The target is GrlR, a T3SS negative regulator from Bradyrhizobium.

Target sequence: MRQGLYKVDFHTVHGTGCGVVYVTEGKMRGGNSAFAFIGTCTGEGDSIRVKISTERHNDDPCFKALFGLDRITLTLAGREDGDTAEFEGTALQLPGVAFRAVLSRISD

Starting nanobody, numbered sequentially along its chain: QLQLVESGGGLVQAGGSMRLSCAASGTISDLVLGWHRQAPGKQRELVAKIVSSNAKYDDSVKGRFTISRDNTKNTVYLQMNSLKVEDTAVYYCAARKFLGRDPDYWGQGTQVTVSS

Predicted starting complex, target first:
């Protein structure tokens, strides 16, 4: 996956969320107001696999978890298409719930 | 299967505005929508795409063009402002599945001509 800063929009049946993630050398690091995003990505051709954990860093009750869980681990598969990337998968804690994520490159 | 029909093209003076519409024959909510254009003597190029609610633009149109979608009307739009002569092209609506590679569906195109 091309190095840079990405806006992340994610969607589930339980709601949506957004944040930012920096991608460099197979590492993904970012977050939003409530959660840190810590993960890795690996690629073969234009196919990309992501394993990423969300972990609460802010105890402010205004910032609610999508699933009522302060830590989840997502396994996603997808592809890069220019300045966007699309991913789909599930959380280990919630294997019946589909996640979709759209990344949009903001900067280097 | 899915049919895409563009409308709204025509002749416009440089500096003017135009809005293109693309009506789909079925549900577009799970599709990635885009506008492509082909100028005379050039290859077809992506102008704009919208993935869910995230829009991406070619650098040549950024700040001037806006893609949007109305999933309840199965319609995608391209608002074109501050038009230039180099924007003259046939504009095509395109759609693909989420995680797809190439567009699965194409419209027949609508001509946009920008005169000086």
């Amino acid at each position: 996956m091309r190095q840079g800063l990405y806006k992340v929009d994610f969607h589930t049946v339980h709601g949506t969320g957004c944040g930012v993630v920096y991608v460099t050398e197979g590492k993904m690091r970012g977050g939003n107001s409530a959660f840190a995003f810590i993960g890795t990505c690996t690629g073969e051709g234009d196919s990309i696999r992501v394993k990423i954990s969300t972990e609460r860093h802010n105890d402010d009750p205004c910032f609610k978890a999508l699933f009522g869980l302060d830590r989840i681990t997502l396994t996603l598969a997808g592809r890069e298409d220019g300045d966007t990337a699309e991913f789909e998968g599930t959380a280990l804690q919630l294997p019946g719930v589909a996640f979709r994520a759209v990344l949009s490159r903001i900067s280097d | 299967q899915l049919q895409l029909v563009e409308s709204g093209g025509g002749l416009v003076q440089a500096g003017g505005s135009m809005r293109l519409s693309c009506a789909a024959s079925g549900t577009i909510s799970d599709l990635v929508l885009g506008w492509h254009r082909q100028a005379p003597g050039k290859q077809r190029e992506l102008v704009a795409k919208i993935v869910s609610s995230n829009a991406k633009y070619d650098d040549s149109v950024k700040g001037r063009f806006t893609i949007s979608r109305d999933n309840t009307k199965n319609t995608v739009y391209l608002q074109m402002n501050s038009l230039k002569v180099e924007d003259t092209a046939v504009y095509y609506c395109a759609a693909r599945k989420f995680l797809g590679r190439d567009p699965d569906y194409w419209g027949q195109g609508t001509q946009v001509t920008v005169s000086s």

All structures and outcomes are computed rather than measured, and each shift in binding reflects how a prediction model rates that variant's interface.

Round 1 makes A55T in the binder's CDR2, where alanine has no steady contact with the target. The variant ranks about the same, so the starting design remains the baseline. Threonine finds no partner either, and some polar contacts elsewhere disappear at no evident cost.

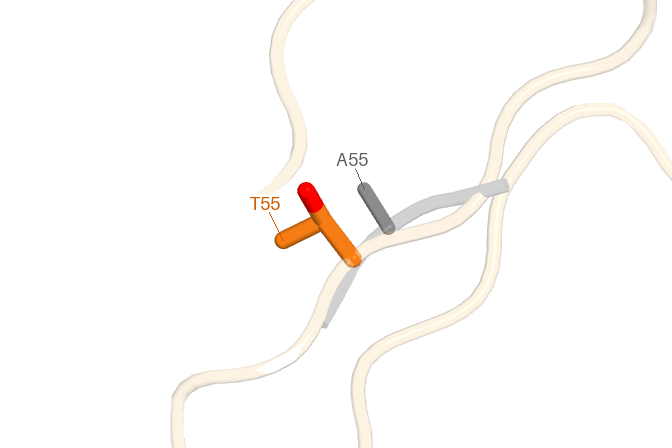
A55T, with the old side chain gray and the new one orange; target residues, blue in close-ups, are too distant to appear here. Throughout, dashed lines are the polar contacts of just the one model drawn; a bond that most other predictions lack is treated as absent in the text.

Round 2 combines V32K, N54Y and L99Y. V32 in CDR1 grazes target E86, and N54 in CDR2 hydrogen-bonds to target D9. L99 in CDR3 rests against target G78 and E86, with a backbone hydrogen bond to the latter. Predicted affinity decreases sharply. The model cannot place this binder reliably, and no single change can be blamed.

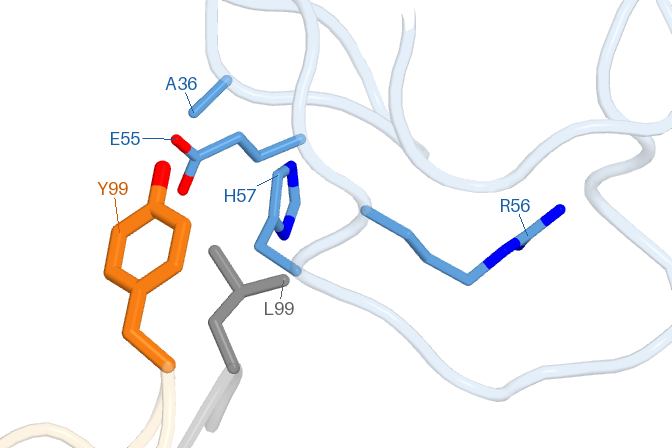
L99Y, with the old binder overlaid on the new pose, near target A36, E55, R56 and H57.

Round 3 tries V51I at a CDR2 valine lying against target E86 and V102. Predicted affinity holds steady, and the change is not kept. Isoleucine touches the same residues, suggesting room for its extra carbon.

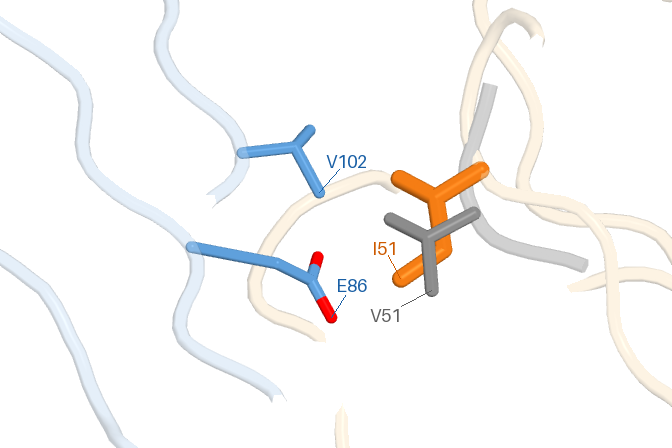
V51I beside target E86 and V102.

Round 4 makes R101T. This CDR3 arginine forms a salt bridge with target D46 and lies along target R79 despite their like charges. The result is a predicted loss. The new pose is uncertain, but giving up the salt bridge plausibly costs more than relieving the repulsion returns.

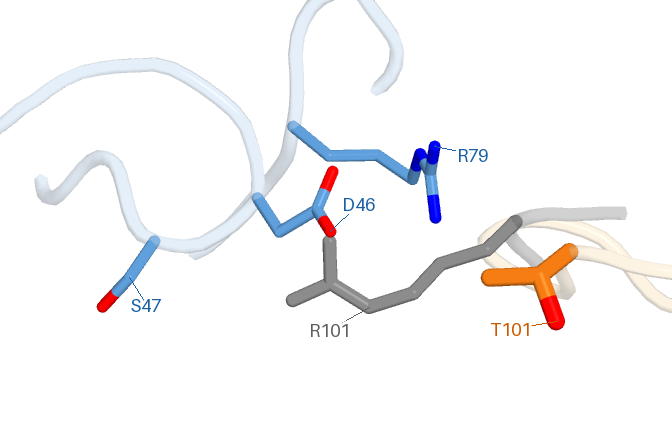
R101T with target D46, S47 and R79.

Round 5 introduces R96P, replacing a CDR3 arginine that forms salt bridges with target D81 and E86. The variant is expected to be a much weaker binder, and no dependable pose emerges. Proline removes the charge facing this acidic patch and restricts the backbone, either of which could be responsible.

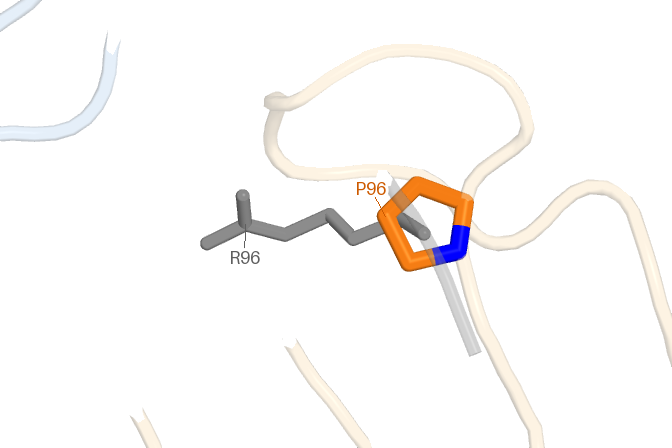
R96P, with the old binder overlaid on the new pose and no target residue near enough to draw.

Round 6 joins V51I, K56S and F98W. V51 touches target E86 and V102, while K56 in CDR2 meets target T84 and forms a salt bridge with target D83. F98 in CDR3 sits against target E86, F87, R100 and V102. The combination ranks higher and becomes the baseline.

I51 keeps valine's contacts, and S56 only brushes target T84. W98 lies against target E86, R100 and A101 and hydrogen-bonds to the backbone of target F87. Its indole NH is a donor that phenylalanine lacks, an attractive explanation given that V51I alone is neutral, but the changes' contributions here cannot be separated.

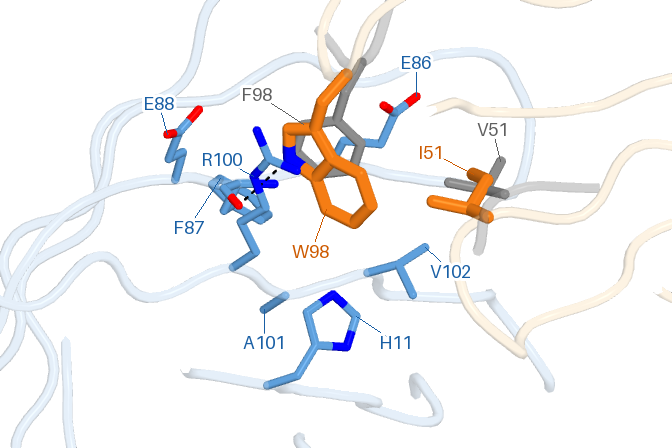
F98W and V51I among target H11, E86, F87, E88, R100, A101 and V102.

Round 7 tests N54R. In this baseline the asparagine hydrogen-bonds to target D9 and S104 and touches target V102. The ranking hardly moves, so N54 stays. Arginine makes a salt bridge with target D9 but also approaches target K7, and the attraction and repulsion may cancel.

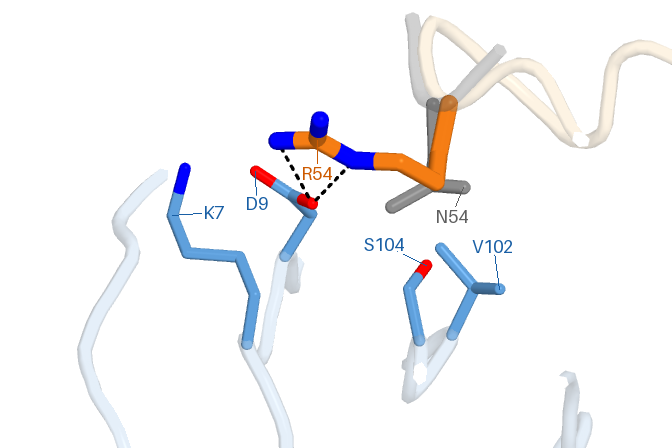
N54R with target K7, D9, V102 and S104.

Round 8 makes S52R, where the CDR2 serine hydrogen-bonds to target H11. Predicted affinity increases, and R52 is carried forward. Arginine retains a hydrogen bond and also leans against the histidine. That added surface probably helps, even though the salt bridge from binder D30 to target R100 is lost.

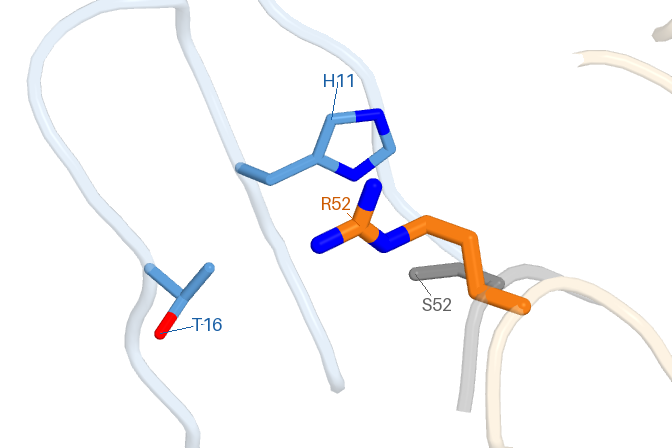
S52R beside target H11 and T16.

Round 9 combines I51L, N54Q and R96S. I51 contacts target E86 and V102, N54 reaches target D9, V102 and S104, and R96 now pairs only with target E86. This design ranks far lower and has no trustworthy pose. Losing the arginine is a reasonable suspect after round 5, although the other changes may contribute.

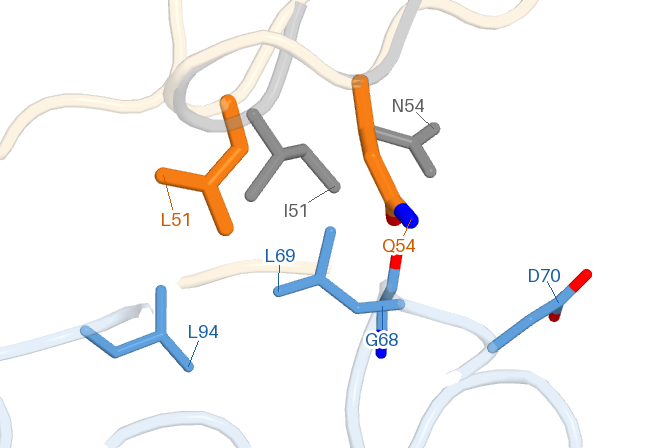
N54Q and I51L, with the old binder overlaid on the new pose, near target G68, L69, D70 and L94.

Round 10 applies K49P, R96H and W98L. K49 in CDR2 forms a salt bridge with target D81 and hydrogen-bonds to its backbone and to target T84. R96 pairs with target E86, and W98 contacts target H11, E86, F87, R100 and A101. A large predicted loss follows, with the binder's placement in doubt. Less positive charge, a smaller side chain at 98 and a restrictive proline could all play a part.

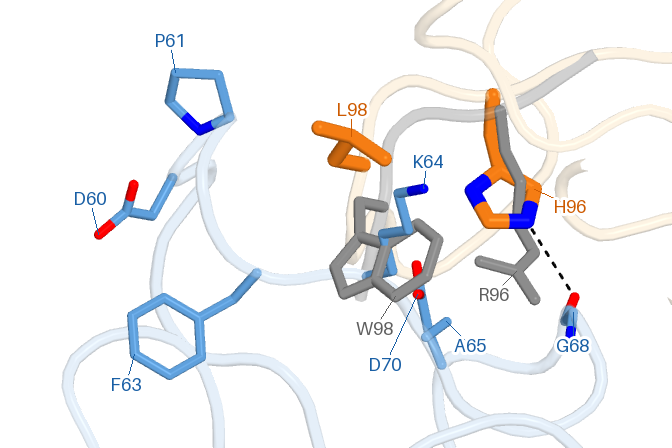
W98L and R96H, with the old binder overlaid on the new pose, near target residues including D60, F63, K64 and D70.

Round 11 makes N54T, again replacing the asparagine that meets target D9, V102 and S104. The variant is expected to be a stronger binder and becomes the baseline. Threonine keeps the hydrogen bond to target D9 and the contact with V102, while giving up S104. Elsewhere, binder I51 reaches target T84, and the binder's framework K62 forms a salt bridge with target D83. The compact side chain may let the neighbouring surface settle more favorably.

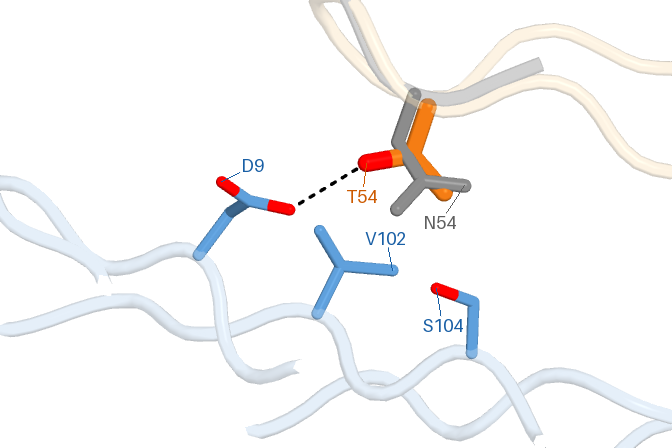
N54T with target D9, V102 and S104.

Round 12 tries R101G at the arginine that pairs with target D46 and lies along target R79. Predicted affinity decreases. Glycine scarcely reaches R79 and has no salt bridge to offer. Together with round 4, this suggests that the position benefits from a long, positive side chain.

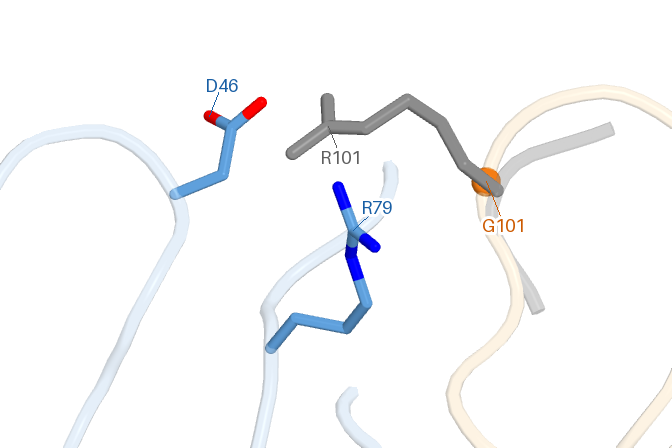
R101G beside target D46 and R79.

Round 13 brings together K49N, R96Y and W98E. K49 engages target D81 and T84, R96 pairs with target E86, and W98 covers the target patch around H11, E86 and R100. The design ranks far lower, and its pose is unreliable. Removing positive charges while adding a negative one probably suits this acidic face poorly, as may losing the aromatic ring.

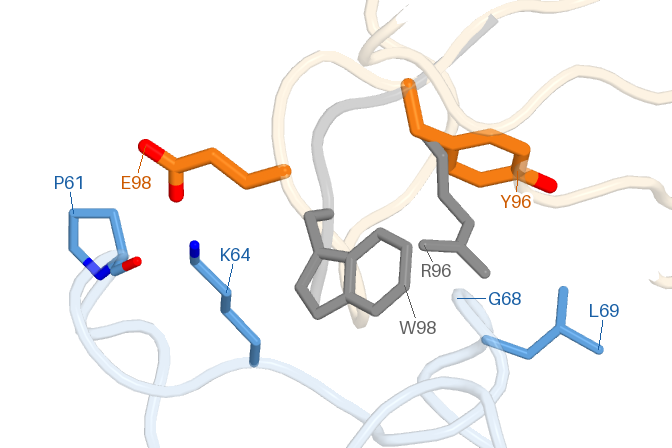
W98E and R96Y, with the old binder overlaid on the new pose, near target P61, K64, G68 and L69.

Round 14 combines I51Y, R52L and W98E. I51 rests on target T84, E86 and V102, R52 bonds to target H11, and W98 occupies the adjoining patch. Predicted affinity decreases steeply. Without a reliable pose, contacts cannot explain the result, though crowding at 51, a lost donor at 52 and a glutamate near target E86 are all candidates.

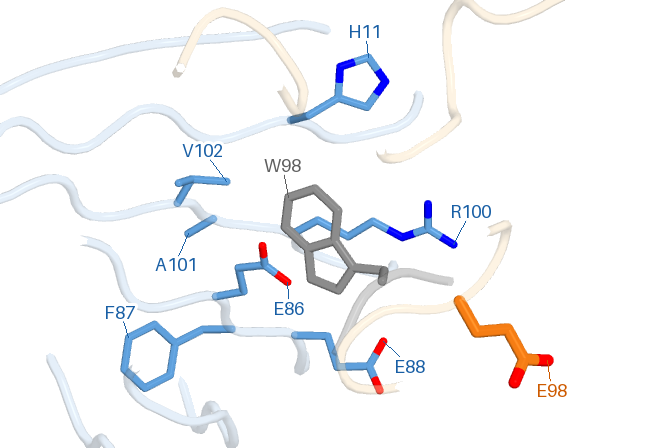
W98E among target H11, E86, F87, E88, R100, A101 and V102.

Round 15 makes R52T at the arginine that both hydrogen-bonds to and leans on target H11. The outcome is a predicted loss. Threonine still touches the histidine but makes no hydrogen bond, and binder W98 loses its own contact with that ring. Serine offers only the bond and threonine only the packing, so arginine's advantage may lie in supplying both.

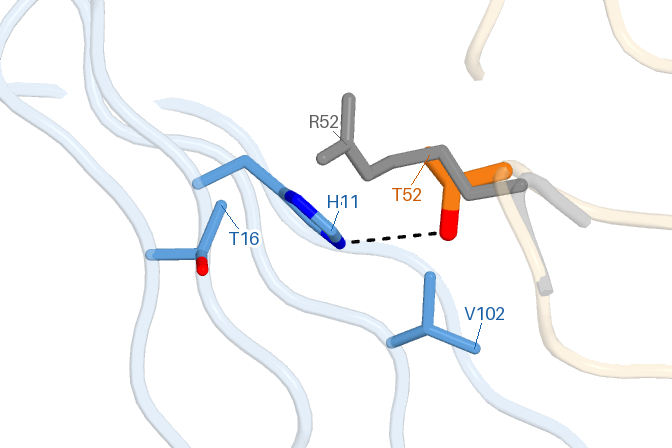
R52T with target H11, T16 and V102.

Round 16 tests T54Y, where threonine hydrogen-bonds to target D9 and touches target V102. The variant ranks lower. Tyrosine spreads across target K7, V8, D9, V102 and S104 and hydrogen-bonds to the backbone of V8 and D9. These broader contacts do not explain the loss, and size alone seems insufficient because arginine is tolerated here. The rigid ring may fit less comfortably.

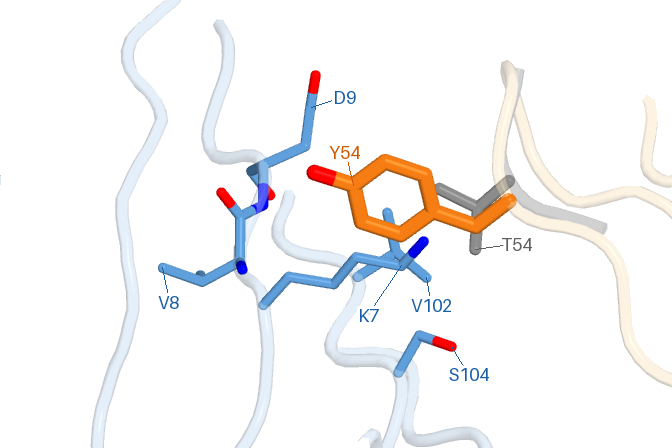
T54Y with target K7, V8, D9, V102 and S104.

The best design is the baseline from round 11. It carries V51I, S52R, N54T, K56S and F98W, ranks far higher than the start, and has a confidently predicted interface.

Final sequence: QLQLVESGGGLVQAGGSMRLSCAASGTISDLVLGWHRQAPGKQRELVAKIIRSTASYDDSVKGRFTISRDNTKNTVYLQMNSLKVEDTAVYYCAARKWLGRDPDYWGQGTQVTVSS

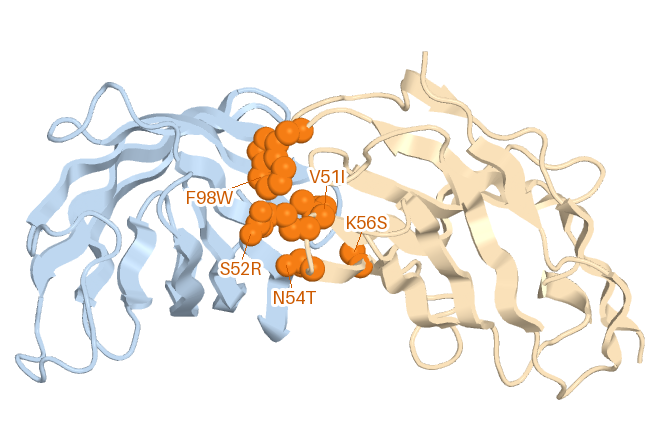
The final complex, with the target pale blue, the binder pale orange and side chains that differ from the start as orange spheres.

The predictions favor a binder that brings positive charge to the acidic residues on and around GrlR's strands. Binder K49 pairs with target D81, R96 with target E86, R101 with target D46, and K62 with target D83. Single changes support keeping R96 and R101, whereas the evidence for the lysines is indirect.

Alongside these charges, the favored design has a large aromatic residue at 98, with tryptophan also bonding to the target backbone, a branched hydrophobic residue at 51, and leucine at 99 against target G78 and E86. Binder position 52 does best with a long side chain that both bonds to and lies against target H11, and position 54 with a compact hydrogen-bonding partner for target D9.

The predictions disfavor proline at 96, short neutral residues at 101, threonine in place of R52, tyrosine at 54, and combinations that remove positive charges along with the ring at 98. Extra contacts alone do not ensure a predicted gain.